User: My target is the acetyl-CoA carboxylase biotin carboxyl carrier protein subunit from a Flavobacteriales bacterium: MYQIKIQGKVYQIELDDEQSNVAKVNGKSATHDIKNLGNGMYSVIKENKSYTVQVLKSNYEDKAFDIKVNGAKYKVKAKDRHDIILKELGLSGASGTKTKDLKAPMPGKVLELKAGLGDKIKENEPLIILEAMKMENILKASADGIIDAIEVKIGDSVEKNEVLIRFK

My starting design is an 88-residue minibinder: MKIFREEKRILRRIRRISRRIKRRRKGKNSLIFEIKSKFEDVLINKLERLVKKNKFKGSKKAKKLLKFLKEYEKELEDSDTVPPYPPP

Predicted structure:
Amino acid sequence: MYQIKIQGKVYQIELDDEQSNVAKVNGKSATHDIKNLGNGMYSVIKENKSYTVQVLKSNYEDKAFDIKVNGAKYKVKAKDRHDIILKELGLSGASGTKTKDLKAPMPGKVLELKAGLGDKIKENEPLIILEAMKMENILKASADGIIDAIEVKIGDSVEKNEVLIRFK
Amino acid sequence: MKIFREEKRILRRIRRISRRIKRRRKGKNSLIFEIKSKFEDVLINKLERLVKKNKFKGSKKAKKLLKFLKEYEKELEDSDTVPPYPPP
Repeated sequence: MYQIKIQGKVYQIELDDEQSNVAKVNGKSATHDIKNLGNGMYSVIKENKSYTVQVLKSNYEDKAFDIKVNGAKYKVKAKDRHDIILKELGLSGASGTKTKDLKAPMPGKVLELKAGLGDKIKENEPLIILEAMKMENILKASADGIIDAIEVKIGDSVEKNEVLIRFK
Repeated sequence: MKIFREEKRILRRIRRISRRIKRRRKGKNSLIFEIKSKFEDVLINKLERLVKKNKFKGSKKAKKLLKFLKEYEKELEDSDTVPPYPPP
């Protein structure tokens, strides 16, 4: 079972190893026909409608994908239960504390993300805008670094000391 | 050194899991299976890198990792015993 996030919405997906044309989406069975057209392109038929799918970017390490479906772009993030445990172990086992994680200094709501995954950032570069007590708080990089993970999205409520961004 | 012995045990278990996963792939060739195989390979690589980079300063992390590895092996065993499919 996978948890798939697209545009802030989460879907529960179950795949069948033996029947590649069958999946469950939020517990409901769905059938589709997928043909590989090559070069990251796929033709998908579902409920008598045709979709052209192009995989623009694949990151199997992070289970993150950029795809295009009939001209519309989507960022897809997948997670399974193993990824949750790996994150906990990585956090506990990351003895390389060269660059400190960016943590929320107070409870608030994420208004804006000014940097992306893998970005090379410099000290004092703005990274996140947080709304707290009806004030905008600009959270800046404490040192040069490269963004390893962004733990929050726009609209998330965060608590004091919650990790927002991890660096390499 | 206690830390090195635990690391060795954990790596051995990870490699046993890796071999089991690769045996299960024999004869399978669907798109879904290919994607899952890539996720599994990444998982194994991440576990090995984590163990090698993580100096395991305490048994708490080692216990947590061993618990995860045992659960994963059980998931693989349970998957092996599931009938391939019900009749149509």

Where do they meet?

Model: The binder's second helix lies across target Y2, L15, Y42, Y60 and F65, forming salt bridges with D17 and E61. Its second and third helices also meet a target helix bearing R81, H82, I85, L86 and L89. All structures and outcomes here are predictions, so experiments could disagree.

User: For the first trial, what would you expect from I32->L with N54->P?

Model: Expect roughly unchanged binding. In the second helix, binder L32 keeps the contact with target L15 but loses S20, while loop position 54 has no lasting contact either way. The pose shifts, and new polar contacts with target D17 may compensate. The starting sequence remains the working design.

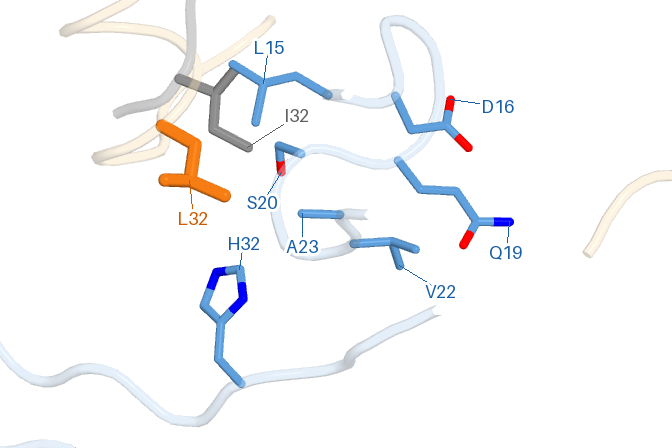
Binder I32->L near target L15 and S20, with the old side chain gray, the new one orange and target residues blue. In every panel, a dashed line is a polar contact in that particular model; the text goes by what most predictions agree on, which may be fewer bonds.

User: Does K53->T with K61->S strengthen the predicted hold?

Model: No, predicted binding stays about where it was, so neither edit is kept. Binder position 53, in the second helix, has no steady partner, and 61, in the third, only grazes target L89 before and after.

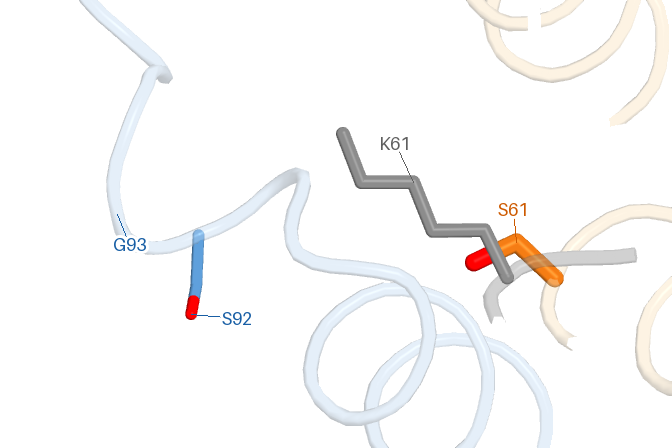
Binder K61->S near target S92 and G93.

User: Rank L43->F with L50->Y against the working design.

Model: The variant is predicted to bind more strongly and becomes the working design. In the second helix, binder F43 keeps target H82 and L86 and adds I85, while position 50 trades target L89 for L91 as the pose shifts. The larger rings may cover this mostly hydrophobic surface better, though neither edit can take the credit alone.

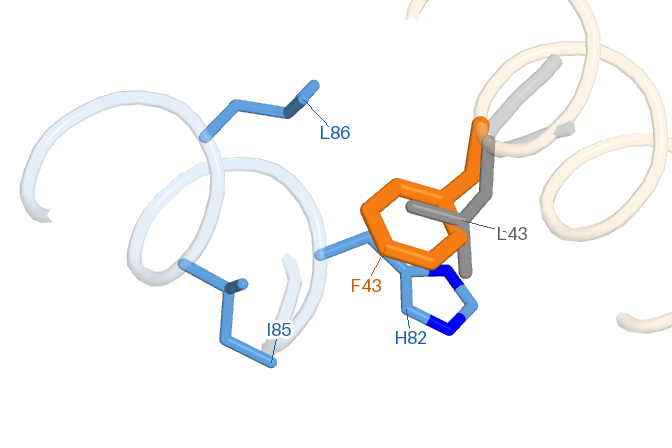
Binder L43->F beside target H82, I85 and L86, with the old binder laid onto the new pose.

User: I need a binder at least as good as the working design. Does L31->I with I32->V clear that bar?

Model: Yes, it is predicted to surpass it, and both edits carry forward. Early in the second helix, binder I31 keeps target Y42 but gives up I34, and V32 retains target L15 and S20. Elsewhere, binder F39 gains target D80, and binder R49 bonds to the backbone of target G96. The gain may come from how the whole helix sits.

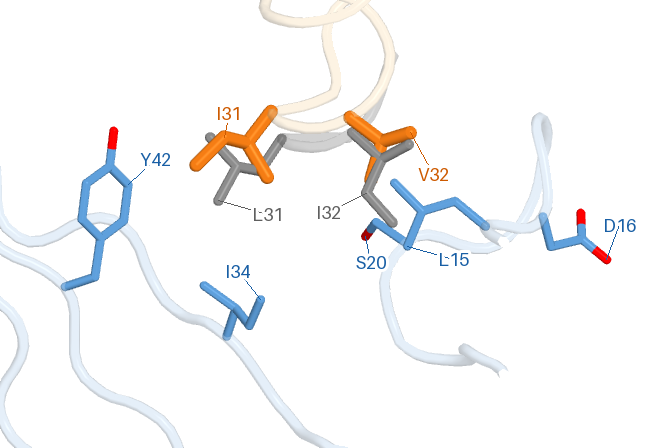
Binder L31->I and I32->V near target L15, S20, I34 and Y42.

User: What would you expect from F43->Y with Y50->L?

Model: Expect much weaker binding, so both are discarded. Binder position 43 loses target I85, position 50 loses target S95, and the pose shifts. A hydroxyl may suit the hydrophobic patch poorly, and leucine lacks tyrosine's reach.

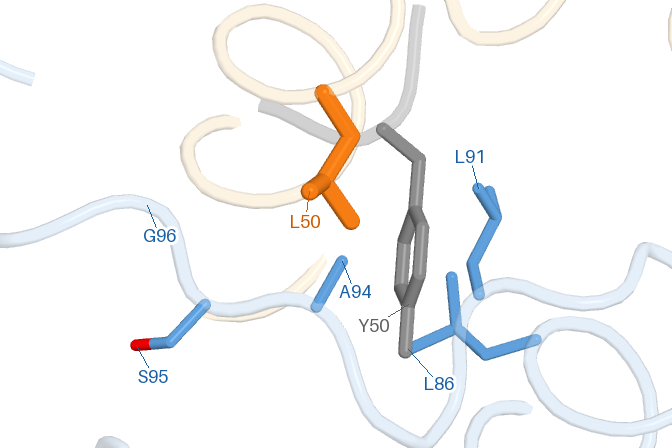
Binder Y50->L near target L91 and S95, with the old binder laid onto the new pose.

User: Does F39->Q with R49->N strengthen the modelled hold?

Model: No, predicted binding gets far weaker, and the working design stands. Binder F39 normally nestles among target Y2, Y60, K63, F65 and D80, while binder R49 forms a salt bridge with target E61. The variant has no reliable pose to inspect, but removing both the ring and the charge plausibly unseats the second helix.

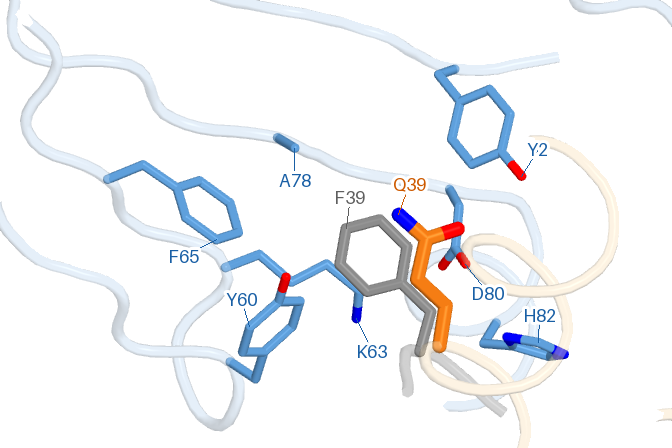
Binder F39->Q among target Y2, Y60 and F65, with the variant laid onto the earlier pose.

User: Which ranks higher, R49->H with F68->S or the working design?

Model: The working design is predicted to bind more strongly and stays. Binder H49 touches target T97 and T99 but loses the salt bridge to E61. In the third helix, binder S68 only brushes target I85, where phenylalanine rests against I85 and L89. Either loss could matter.

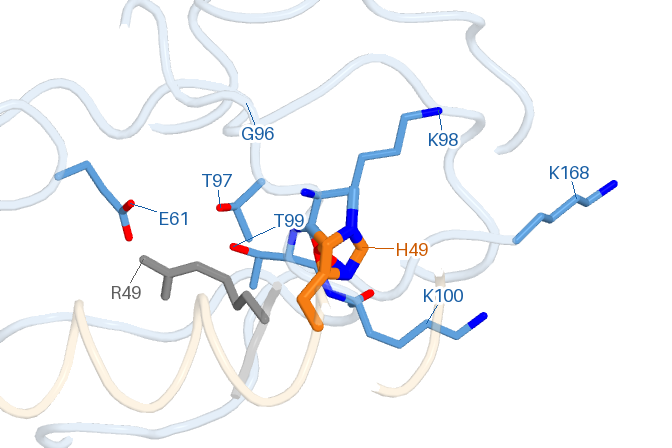
Binder R49->H near target E61, T97 and T99.

User: Does E7->Q with Y85->R at least match the working design?

Model: No, its predicted binding falls short, and it is dropped. Binder position 7, in the first helix, has no steady contact either way. Binder Y85, in a loop, leans on target R81, and arginine loses that contact, perhaps through charge repulsion.

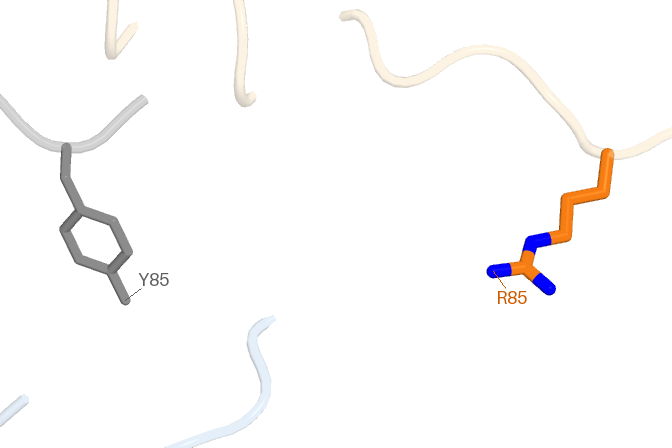
Binder Y85->R, with the old binder laid onto the new pose and no target residue close enough to draw.

User: What would you expect from K38->R with K52->D?

Model: Expect stronger binding, making this the working design. Both edits lie in the second helix. Binder R38 rests on target Y60 just as lysine does. Binder K52 only skims target I146, whereas D52 packs against it and forms a salt bridge with target K120. That charge pairing is the likelier cause, though this trial does not isolate it. Binder K22 also gains a salt bridge with target D148.

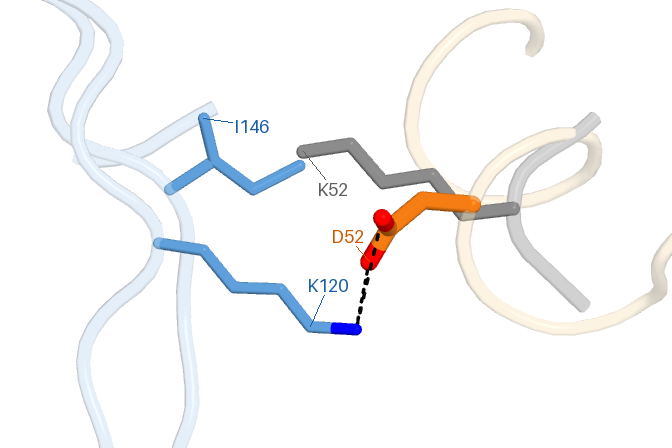
Binder K52->D beside target K120 and I146, with the old binder laid onto the new pose.

User: Does D52->R with F68->Y strengthen predicted binding?

Model: No, it is predicted to get far weaker, so neither is kept. Binder R52 loses target K120 and I146, plausibly because it brings a positive charge toward a lysine. Binder Y68 keeps target I85 and adds a hydrogen bond to H82, but the pose shifts and binder E40 loses its contact with that histidine.

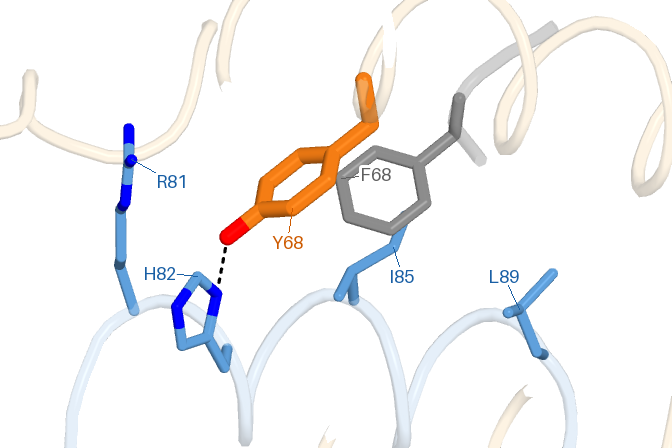
Binder F68->Y near target H82 and I85.

User: Rank V42->G with F68->Y against the working design.

Model: The working design has the stronger computed binding and stays. Binder V42 sits against target Y60 and E61, whereas glycine hardly reaches E61 and may loosen the second helix. Binder Y68 again bonds to target H82, without making the pair an improvement.

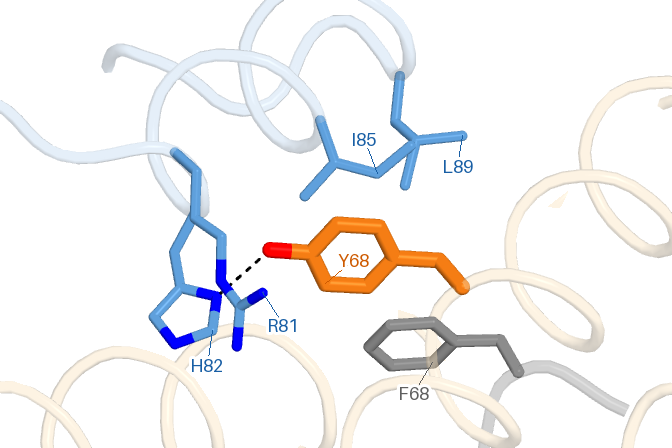
Binder F68->Y beside target R81, H82, I85 and L89.

User: Does I31->L with N45->E clear the bar set by the working design?

Model: No, it falls far short in the predictions and is set aside. Binder L31 keeps target Y42 and regains I34. In mid-helix, binder N45 touches target K168, whereas E45 sits near the negative target E61. Repulsion is a reasonable suspect, although reversing the earlier edit at 31 may contribute.

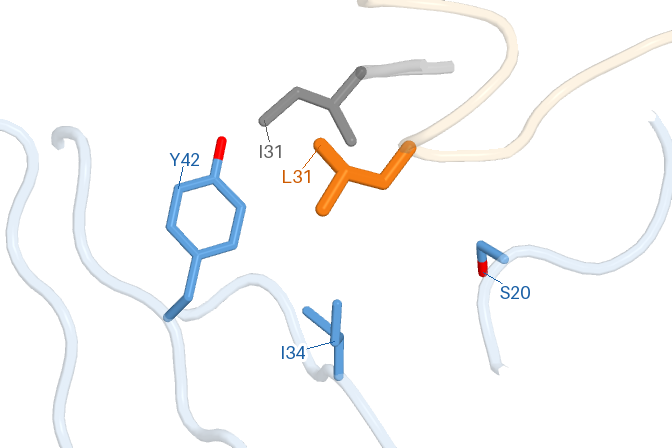
Binder I31->L near target S20, I34 and Y42.

User: What would you expect from F33->L with V82->K?

Model: Expect about the same binding, leaving the working design unchanged. Binder position 33, in the second helix, touches target D17 with either side chain, so the ring seems dispensable. Binder loop position 82 goes from no steady contact to a glancing one with target E18.

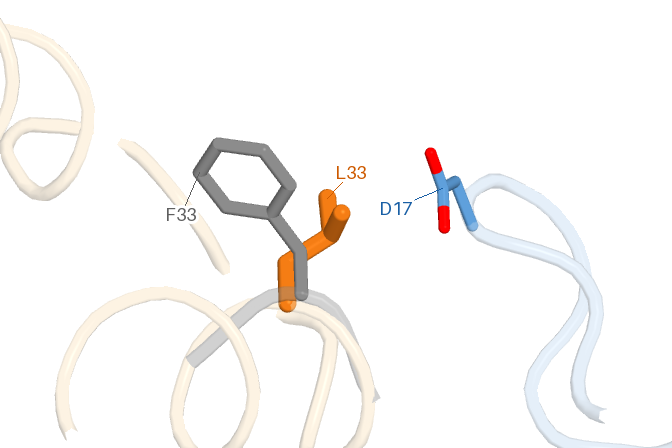
Binder F33->L beside target D17.

User: Does E48->Y with R49->S strengthen the computed hold?

Model: No, computed binding gets much weaker, and both are discarded. Binder E48 forms a salt bridge with target K168, and binder R49 pairs with target E61 while hydrogen bonding to S95 and K168. In the shifted pose, binder Y48 meets target N161 instead, and binder S49 scarcely reaches target A94 and K103. Losing that polar network probably explains the drop.

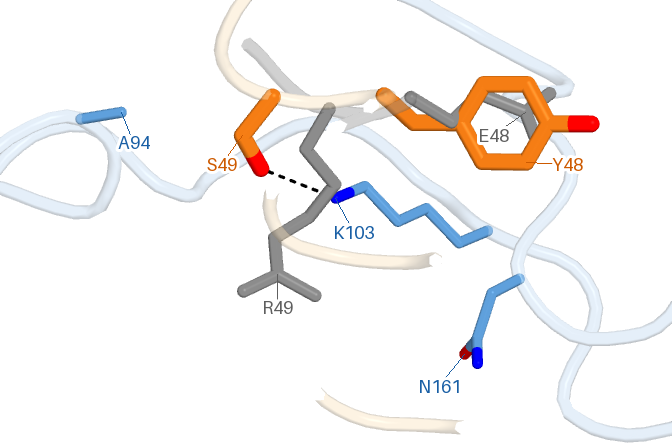
Binder E48->Y and R49->S near target A94, K103 and N161, with the old binder laid onto the new pose.

User: How does K36->S with F68->Y rank against the working design?

Model: The working design is predicted to bind far more strongly and is retained. In the second helix, binder S36 loses the salt bridge to target D17 and only grazes Y2. Binder Y68 hydrogen bonds to target R81 and H82 in a shifted pose. The lost bridge may be costly, but the tyrosine could share the blame.

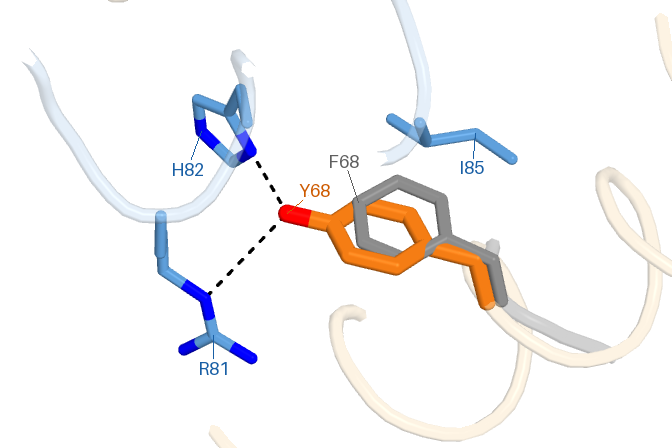
Binder F68->Y near target R81, H82 and I85, with the old binder laid onto the new pose.

User: Is R15->V with I35->V at least as good as the working design?

Model: No, it is predicted to fall short and is not kept. Binder position 15, in the first helix, has no steady contact either way, and 35, in the second, still just brushes target Y60. These contacts do not explain the result, though elsewhere binder K22 loses its salt bridge with target D148.

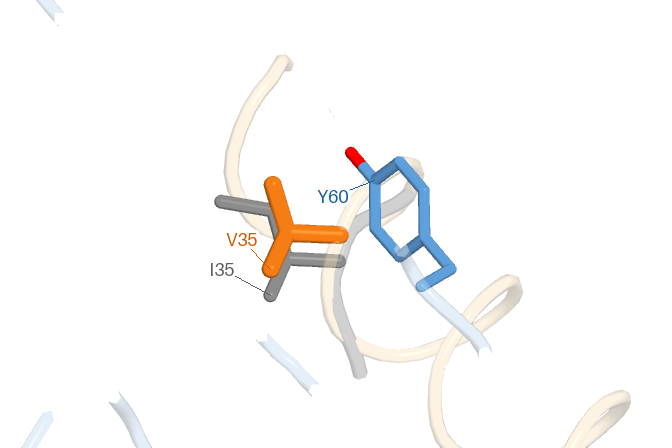
Binder I35->V beside target Y60.

User: Which design comes out best overall?

Model: The one carrying L31->I, I32->V, K38->R, L43->F, L50->Y and K52->D, which is predicted to bind far better than the start, with a confidently modelled interface: MKIFREEKRILRRIRRISRRIKRRRKGKNSIVFEIKSRFEDVFINKLERYVDKNKFKGSKKAKKLLKFLKEYEKELEDSDTVPPYPPP

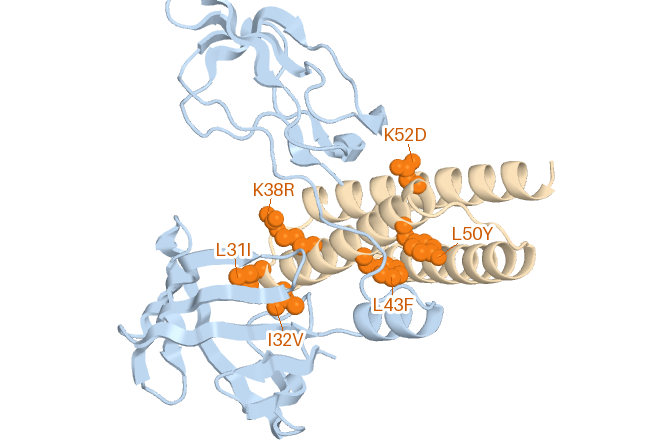
The final complex, with the target pale blue, the binder pale orange and side chains that differ from the start as orange spheres.

User: What does this target want from a binder?

Model: The predictions favor a second helix that combines hydrophobic packing with matched charges. Binder F39 fills the patch around target Y2, Y60 and F65, with binder V42 alongside. Aromatic binder F43 covers target H82, I85 and L86, and binder Y50 reaches target L91 and S95. Beta-branched binder I31 and V32 suit target Y42 and L15.

The favored charge pairs, binder first, are K36 with D17, E48 with K168, R49 with E61 and D52 with K120.

The predictions argue against breaking those pairs, shrinking the central hydrophobic side chains or placing an acid at binder position 45. They also favor keeping binder F68 against target I85, since every variant with tyrosine there fares worse despite its added hydrogen bonding. Because all edits come in pairs, each single-position preference remains an inference.